Interviewer: The target is a diphthamide synthase domain-containing protein from Flavobacteriaceae.

Target sequence: MKSTAAVLWTGGKDCALAFYKAQKKGYNITHLVTFTPESPDFKAHNLALIQKQVDVIGLPHLLLTVKAPMQESYENNITTLKKQYQIDTLITGDIDEVQNHDNWIEKCCQKSGMLVYNPLWKKNRNELLNQLISEGFKIIFSLVKKPFFNQDWVGKVIDTAIIDDLKKLNIDICGENGEYHTMVLNAPFFSKELKIDSYTITEHEHYFYLNKQLTTS

Starting minibinder sequence: NEEIVEEMEEELSINIHYLDEEQREEARKLIEAAKNTTDPEEAQELYEQFKQVILMGVIFYKWYK

A model of the two together, with the target as the first chain:
């Protein structure tokens, strides 16, 4: 298959697994795309770390600003992707509906005719997590939500023991409801592993998160 | 409309942890405007704007924070 595609990149395990699955399916992935508000304050998915991930993936990265009215803003950016960058498919790491709404990216793609591929859609959560492990992804928790998690989870690497611990919590074990967020430090398509030299854990009203910018080495 | 305002207040309470302070303030301003109008059409328009604020907060939280 020779569809020209971009992966919607947020730095976490879901978009990384979607990248991997799309690559295996034969998509021609030419770009990484991140939609961002004008003044982002992302705690779980630090934009500086995303840039380091982009560097080891080795693809062009488009950081596209969105602003109210949001649907129109997404639609205009998606039209640009299709017309100026010759992208015919957007790949997302979405697994499930958000509060029973239609998938946001699919909705925003209808006007332009941009195709959407959601390789994780409605897949078994345990199977997705185990595939990440078996395919050699290195993934850490970057943000964990109270009261399900304490701060000790921040920075932990996801492995089979951690998957078993997640199953003991009353949560979506892939964090699809925002119970936790992750950052990918290594994947089959990374040219090298990203390393954490130092970080702090910051407590917020509802969550704990990894605060300092990670460094590559 | 009292029913619309009651729904808005409940939805904000349920979703407040997805919102940063600017989004919370915007949502509260829309609730206050809905309380102060006697025009049902204006109240419905304010409710639609409110729902978009909530949805974008949830989407950004799920994807990024």
């Amino acid at each position: 298959m020779k569809s020209t595609a971009a992966v919607l990149w947020t730095g976490g395990k879901d978009c990384a697994l979607a990248f991997y699955k799309a690559q295996k399916k034969g998509y021609n992935i030419t770009h990484l795309v991140t939609f961002t508000p004008e003044s982002p304050d992302f705690k779980a998915h630090n934009l500086a770390l995303i840039q380091k991930q982009v560097d080891v993936i080795g693809l062009p990265h488009l950081l596209l600003t969105v602003k109210a009215p949001m649907q129109e803003s997404y639609e205009n950016n998606i039209t640009t992707l299709k017309k100026q960058y010759q992208i015919d498919t957007l790949i997302t790491g979405d697994i499930d509906e958000v509060q029973n709404h239609d998938n946001w990216i699919e909705k925003c793609c209808q006007k332009s005719g941009m195709l959407v591929y959601n390789p994780l859609w409605k897949k078994n959560r345990n199977e997705l997590l185990n595939q990440l492990i078996s395919e050699g992804f290195k993934i850490i928790f970057s943000l964990v939500k109270k009261p399900f998690f304490n701060q000790d989870w921040v920075g932990k690497v996801i492995d089979t023991a951690i998957i078993d611990d997640l199953k003991k919590l009353n949560i979506d074990i892939c964090g699809e409801n925002g119970e936790y967020h992750t950052m990918v430090l290594n994947a089959p398509f990374f040219s090298k592993e990203l390393k954490i030299d130092s970080y702090t854990i910051t407590e917020h009203e509802h969550y704990f998160y990894l605060n300092k910018q990670l460094t590559t080495s | 409309n009292e029913e619309i305002v009651e729904e808005m207040e409940e939805e904000l309470s349920i979703n407040i942890h997805y919102l940063d302070e600017e989004q919370r303030e915007e949502a509260r301003k829309l609730i206050e405007a809905a309380k102060n109008t006697t025009d049902p059409e204006e109240a419905q328009e304010l409710y639609e704007q409110f729902k978009q604020v909530i949805l974008m907060g949830v989407i950004f939280y799920k994807w990024y924070k």

Designer: All the structures and binding effects we discuss are computed predictions, not measurements.

Interviewer: The first round changes the binder's Asn15 to Tyr, in helix 1. Tighter or looser?

Designer: Looser, by prediction. Asn15 hydrogen-bonds to the target's Gln99, whereas the tyrosine variant cannot be placed reliably, so the cause is uncertain. The starting design remains the template, our best so far.

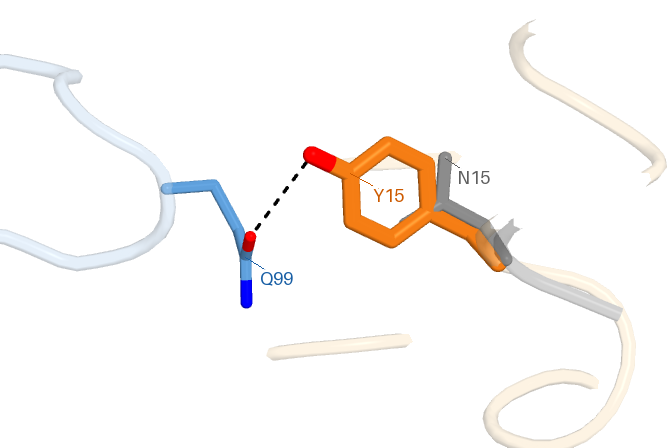
Asn15 to Tyr near the target's Gln99, with the old side chain gray, the new one orange and target residues blue. Each close-up shows one of several predicted models, with close polar atoms joined by dashes; the text counts only contacts that most of the models share.

Interviewer: What do Tyr61 to Phe and Tyr64 to Phe, in helix 3, do to the interaction?

Designer: They are predicted to tighten it, and both enter the template. Without hydroxyls, the rings lose hydrogen bonds to the target's Gly178 and Phe35 backbones. The binder shifts, with Phe61 adding contact with the target's Leu143 and Phe64 meeting Thr10, Asn46 and His181. Less polar rings may fit better, though I can't credit either alone.

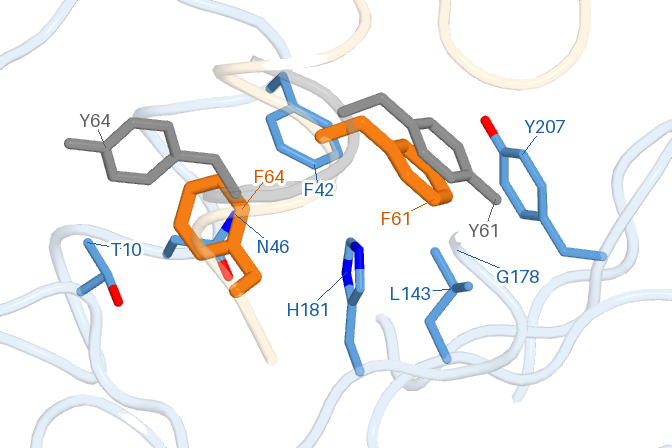
Tyr61 to Phe and Tyr64 to Phe, with the target's Thr10, Leu143, His181 and Tyr207.

Interviewer: Rate Tyr18 to Phe, in helix 1, with Phe61 to Trp.

Designer: Harmful, the predictions suggest, so neither stays. Phe18 cannot make the tyrosine's hydrogen bond to the target's Asn177 backbone. Trp61 gains one to the target's Gly178 and reaches Lys145, but the pose moves. The missing hydroxyl or the larger ring could be responsible.

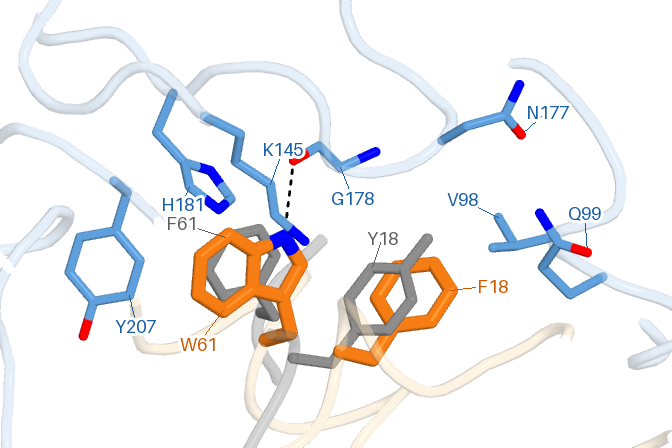
Tyr18 to Phe and Phe61 to Trp, with the target's Lys145, Asn177 and Gly178.

Interviewer: Gain, loss or no change from Lys65 to Glu, at the binder's C-terminus?

Designer: A predicted loss, so lysine stays. It forms salt bridges with the target's Asp14 and Glu176. Glutamate, probably repelled by those acids, ends up by the target's Leu143 and His181 as the binder shifts.

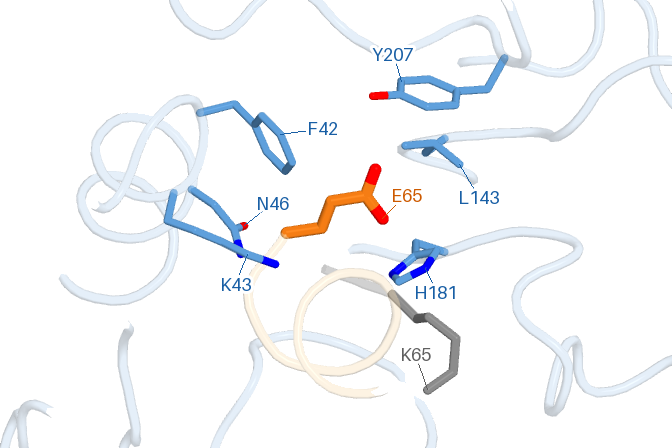
Lys65 to Glu, with the old binder laid onto the new pose near the target's Leu143 and His181.

Interviewer: Do Tyr18 to Ser and Lys65 to Leu push affinity up or down?

Designer: Down, as modelled, and the template stands. Ser18 no longer reaches the target's Asn177, while uncharged Leu65 gives up the salt bridges and lies against the target's Phe42 in a shifted pose. Either loss could matter.

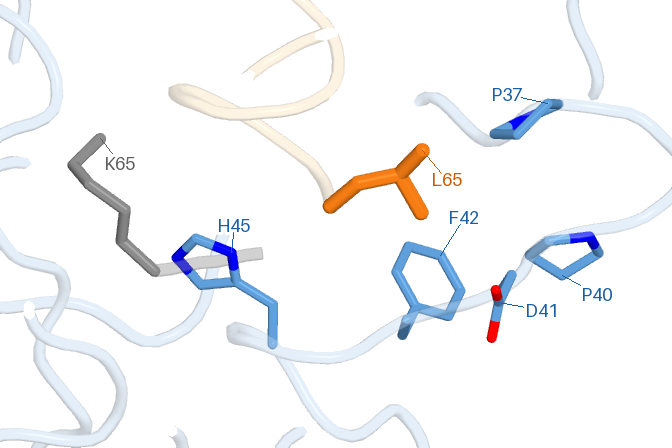
Lys65 to Leu, with the old binder laid onto the new pose near the target's Phe42.

Interviewer: With Trp63 to Ser, in helix 3, is the binder tighter or looser?

Designer: Much tighter, by prediction, and this becomes the template. Serine keeps the backbone hydrogen bond to the target's Thr10 but loses tryptophan's contact with Phe35. Meanwhile the binder's Gln52 gains contact with the target's Met70, and its Met56 with Pro37 and Lys67. I infer that the bulky ring keeps the helix from seating well.

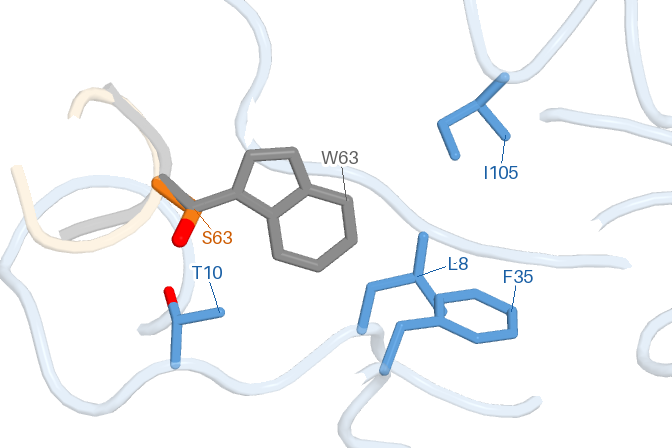
Trp63 to Ser, with the target's Thr10 and Phe35.

Interviewer: What does Phe60 to Leu, in the same helix, do?

Designer: It loosens the modelled interaction, so phenylalanine stays. The ring rests against the target's Phe35, Thr36, Pro37 and Val66, while leucine retains only Pro37. It seems too small to cover this largely hydrophobic patch.

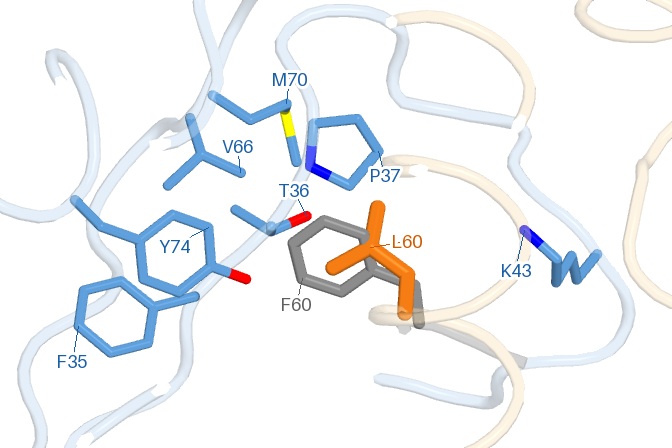
Phe60 to Leu, with the target's Phe35, Thr36, Pro37 and Val66.

Interviewer: How do you rate Leu55 to Thr with Phe64 to Thr, both in helix 3?

Designer: Very harmful to predicted binding, and both are dropped. Thr55 loses leucine's hold on the target's Met70, Gln99 and Trp104. Thr64 hydrogen-bonds to the target's His45 but leaves Thr10, Phe42 and Asn46. Together they probably bury too little hydrophobic surface.

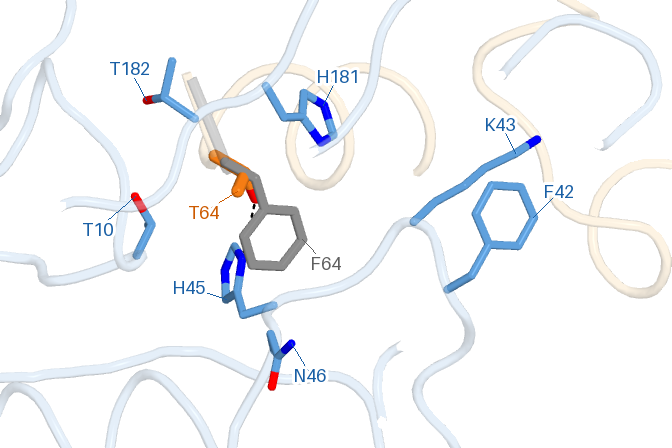
Phe64 to Thr, with the target's Thr10, Phe42, His45 and Asn46.

Interviewer: Gain or loss from Asp20 to Glu, in the loop after helix 1, with Glu21 to Asp, in helix 2?

Designer: A predicted gain, and both join the template. Asp20 hydrogen-bonds to the target's Ser39. The longer Glu20 instead lies along Pro40 and Phe42, making a salt bridge with Lys43 and a hydrogen bond to its backbone. Position 21 goes from no stable contact to grazing the target's His204. Glu20's reach is a plausible cause, but it isn't tested alone.

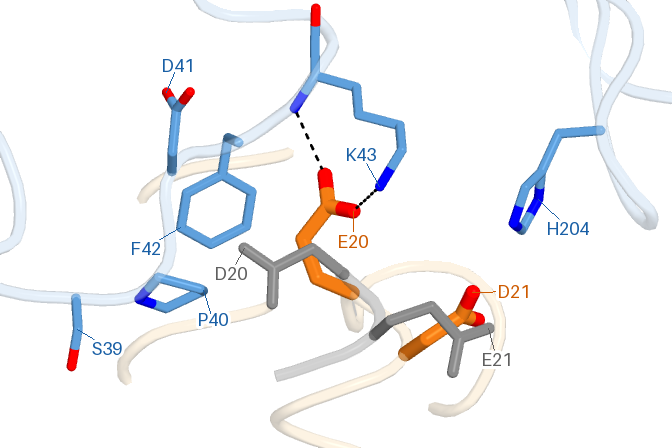
Asp20 to Glu and Glu21 to Asp, with the target's Pro40, Phe42, Lys43 and His204.

Interviewer: Which way do Lys62 to Glu and Phe64 to Tyr, in helix 3, move affinity?

Designer: Sharply down in the prediction, so neither is kept. Lys62 only brushes the target's Glu176, and Glu62 meets Val98 instead. Tyr64 hydrogen-bonds to the target's His45 but leaves Phe42 and Ala44. An acid near Glu176 may be unwelcome, as may the restored hydroxyl.

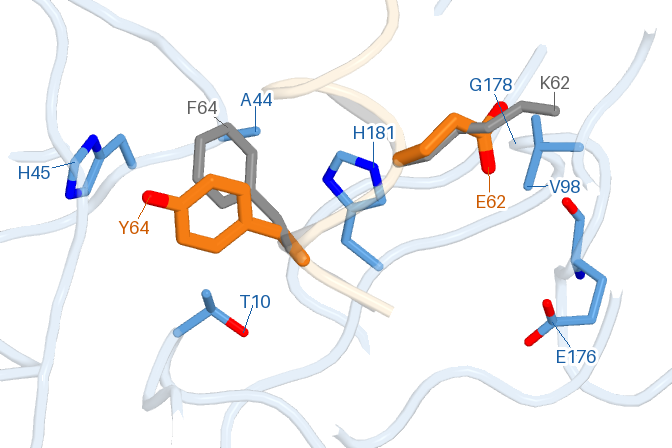
Lys62 to Glu and Phe64 to Tyr, with the target's Ala44, His45, Val98 and Glu176.

Interviewer: Tighter or looser with Glu20 to Gln and Asp21 to Glu?

Designer: Looser, as computed, leaving the template unchanged. Neutral Gln20 loses the salt bridge to the target's Lys43 and hydrogen-bonds to the Asp41 backbone instead. Glu21 makes no lasting contact. Length without charge may be insufficient at 20, though the second mutation clouds that reading.

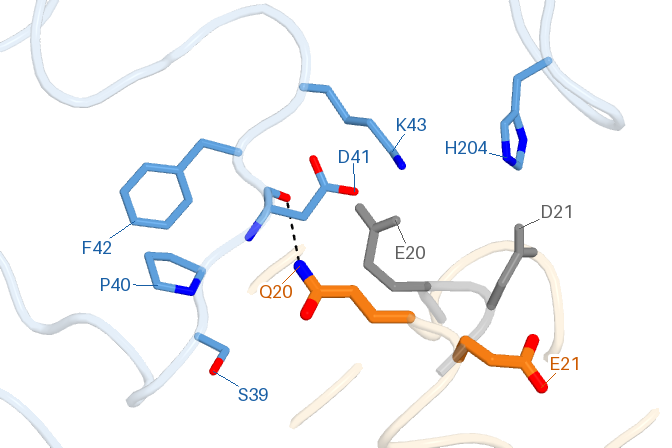
Glu20 to Gln and Asp21 to Glu, with the target's Asp41, Lys43 and His204.

Interviewer: What do Val58 to Leu and Phe61 to His, in helix 3, do to binding?

Designer: They are expected to loosen it greatly, and are discarded. Leu58 keeps valine's contact with the target's Gln99 and adds Val98. His61 hydrogen-bonds to the target's Gly178 backbone but loses Leu143. Tyrosine and tryptophan make that bond too, also in less favored designs, hinting that a nonpolar ring matters more. Leu58 could share the blame.

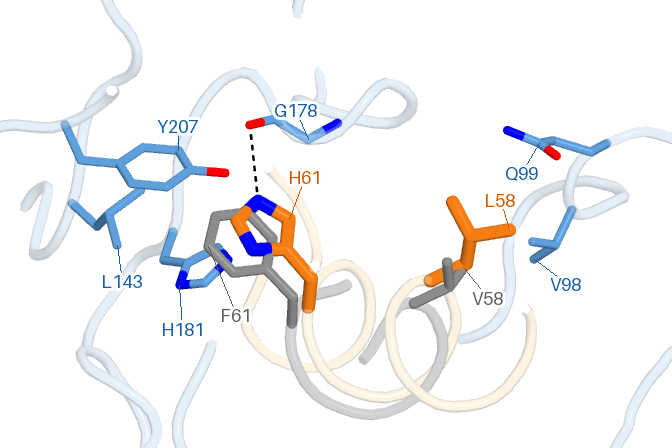
Val58 to Leu and Phe61 to His, with the target's Val98, Gln99, Leu143 and Gly178.

Interviewer: Rate Leu55 to Lys with Met56 to Lys, in helix 3.

Designer: Very harmful, most likely, so the template holds. Leu55 sits against the target's Met70 and Trp104, and Met56 against Pro37, Lys67 and Met70. The variant has no reliable predicted placement, but burying charges on that mostly greasy surface would presumably be costly.

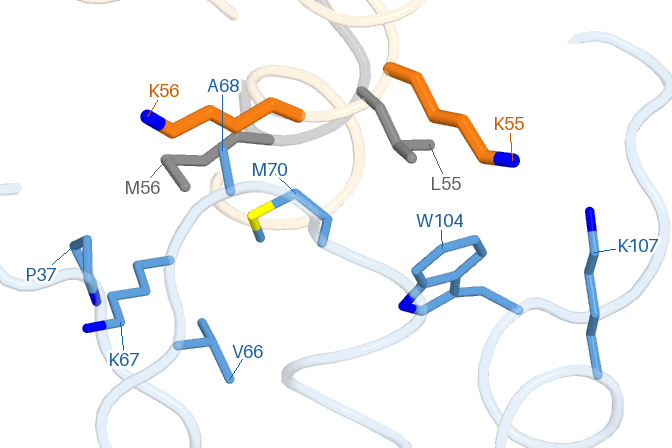
Leu55 to Lys and Met56 to Lys, with the target's Pro37, Lys67, Met70 and Trp104.

Interviewer: Gain, loss or no change from Arg28 to Glu, in helix 2?

Designer: Essentially no predicted change, and the template keeps arginine. Neither side chain stays in contact with the target, which probably explains why reversing the charge matters so little.

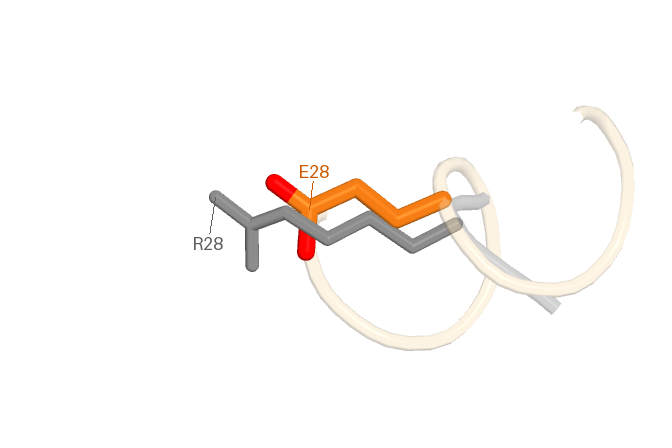
Arg28 to Glu, with no target residue close enough to be drawn.

Interviewer: Up or down with His17 to Ile, in helix 1, and Glu20 to Gln?

Designer: Down, by prediction, so neither is adopted. Ile17 keeps histidine's contacts with the target's Lys145 and His206 and adds a backbone hydrogen bond to Tyr207. Gln20 retains only the target's Phe42. Losing the Lys43 salt bridge again is suggestive, though not isolated.

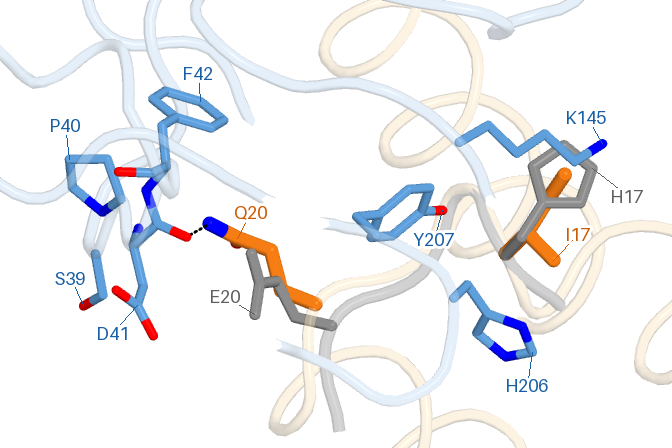
His17 to Ile and Glu20 to Gln, with the target's Phe42, Lys145, His206 and Tyr207.

Interviewer: Which design is best overall?

Designer: The one carrying Asp20 to Glu, Glu21 to Asp, Tyr61 to Phe, Trp63 to Ser and Tyr64 to Phe. It is predicted to bind far better than the start, with a confidently modelled interface.

Final sequence: NEEIVEEMEEELSINIHYLEDEQREEARKLIEAAKNTTDPEEAQELYEQFKQVILMGVIFFKSFK

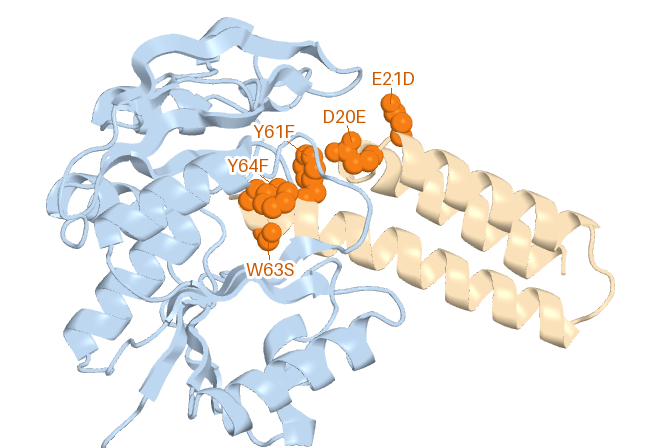
The final complex, with the target pale blue, the binder pale orange and side chains that differ from the start as orange spheres.

Interviewer: What does this target want from a binder?

Designer: The predictions favor a hydrophobic face on the binder's helix 3. Leu55 and Met56 cover the target's Met70, Phe60 its Pro37 and Val66, Phe61 its Leu143 and Tyr207, and Phe64 its Phe42 and His181. Among these, position 63 does much better with small serine than with tryptophan.

At the edges, they favor a positive Lys65 for the target's Asp14 and Glu176, and probably a long, acidic Glu20 for its Lys43. The binder's Asn15 and Tyr18 supply hydrogen bonds to the target's Gln99 and Asn177.

They disfavor tyrosine at 15, a smaller side chain at 60 and an acid at 65. From paired mutations, and so less certainly, they also argue against polar or charged residues at 55 and 56, an acid at 62, and replacing phenylalanine at 61 or 64, even to gain a hydrogen bond.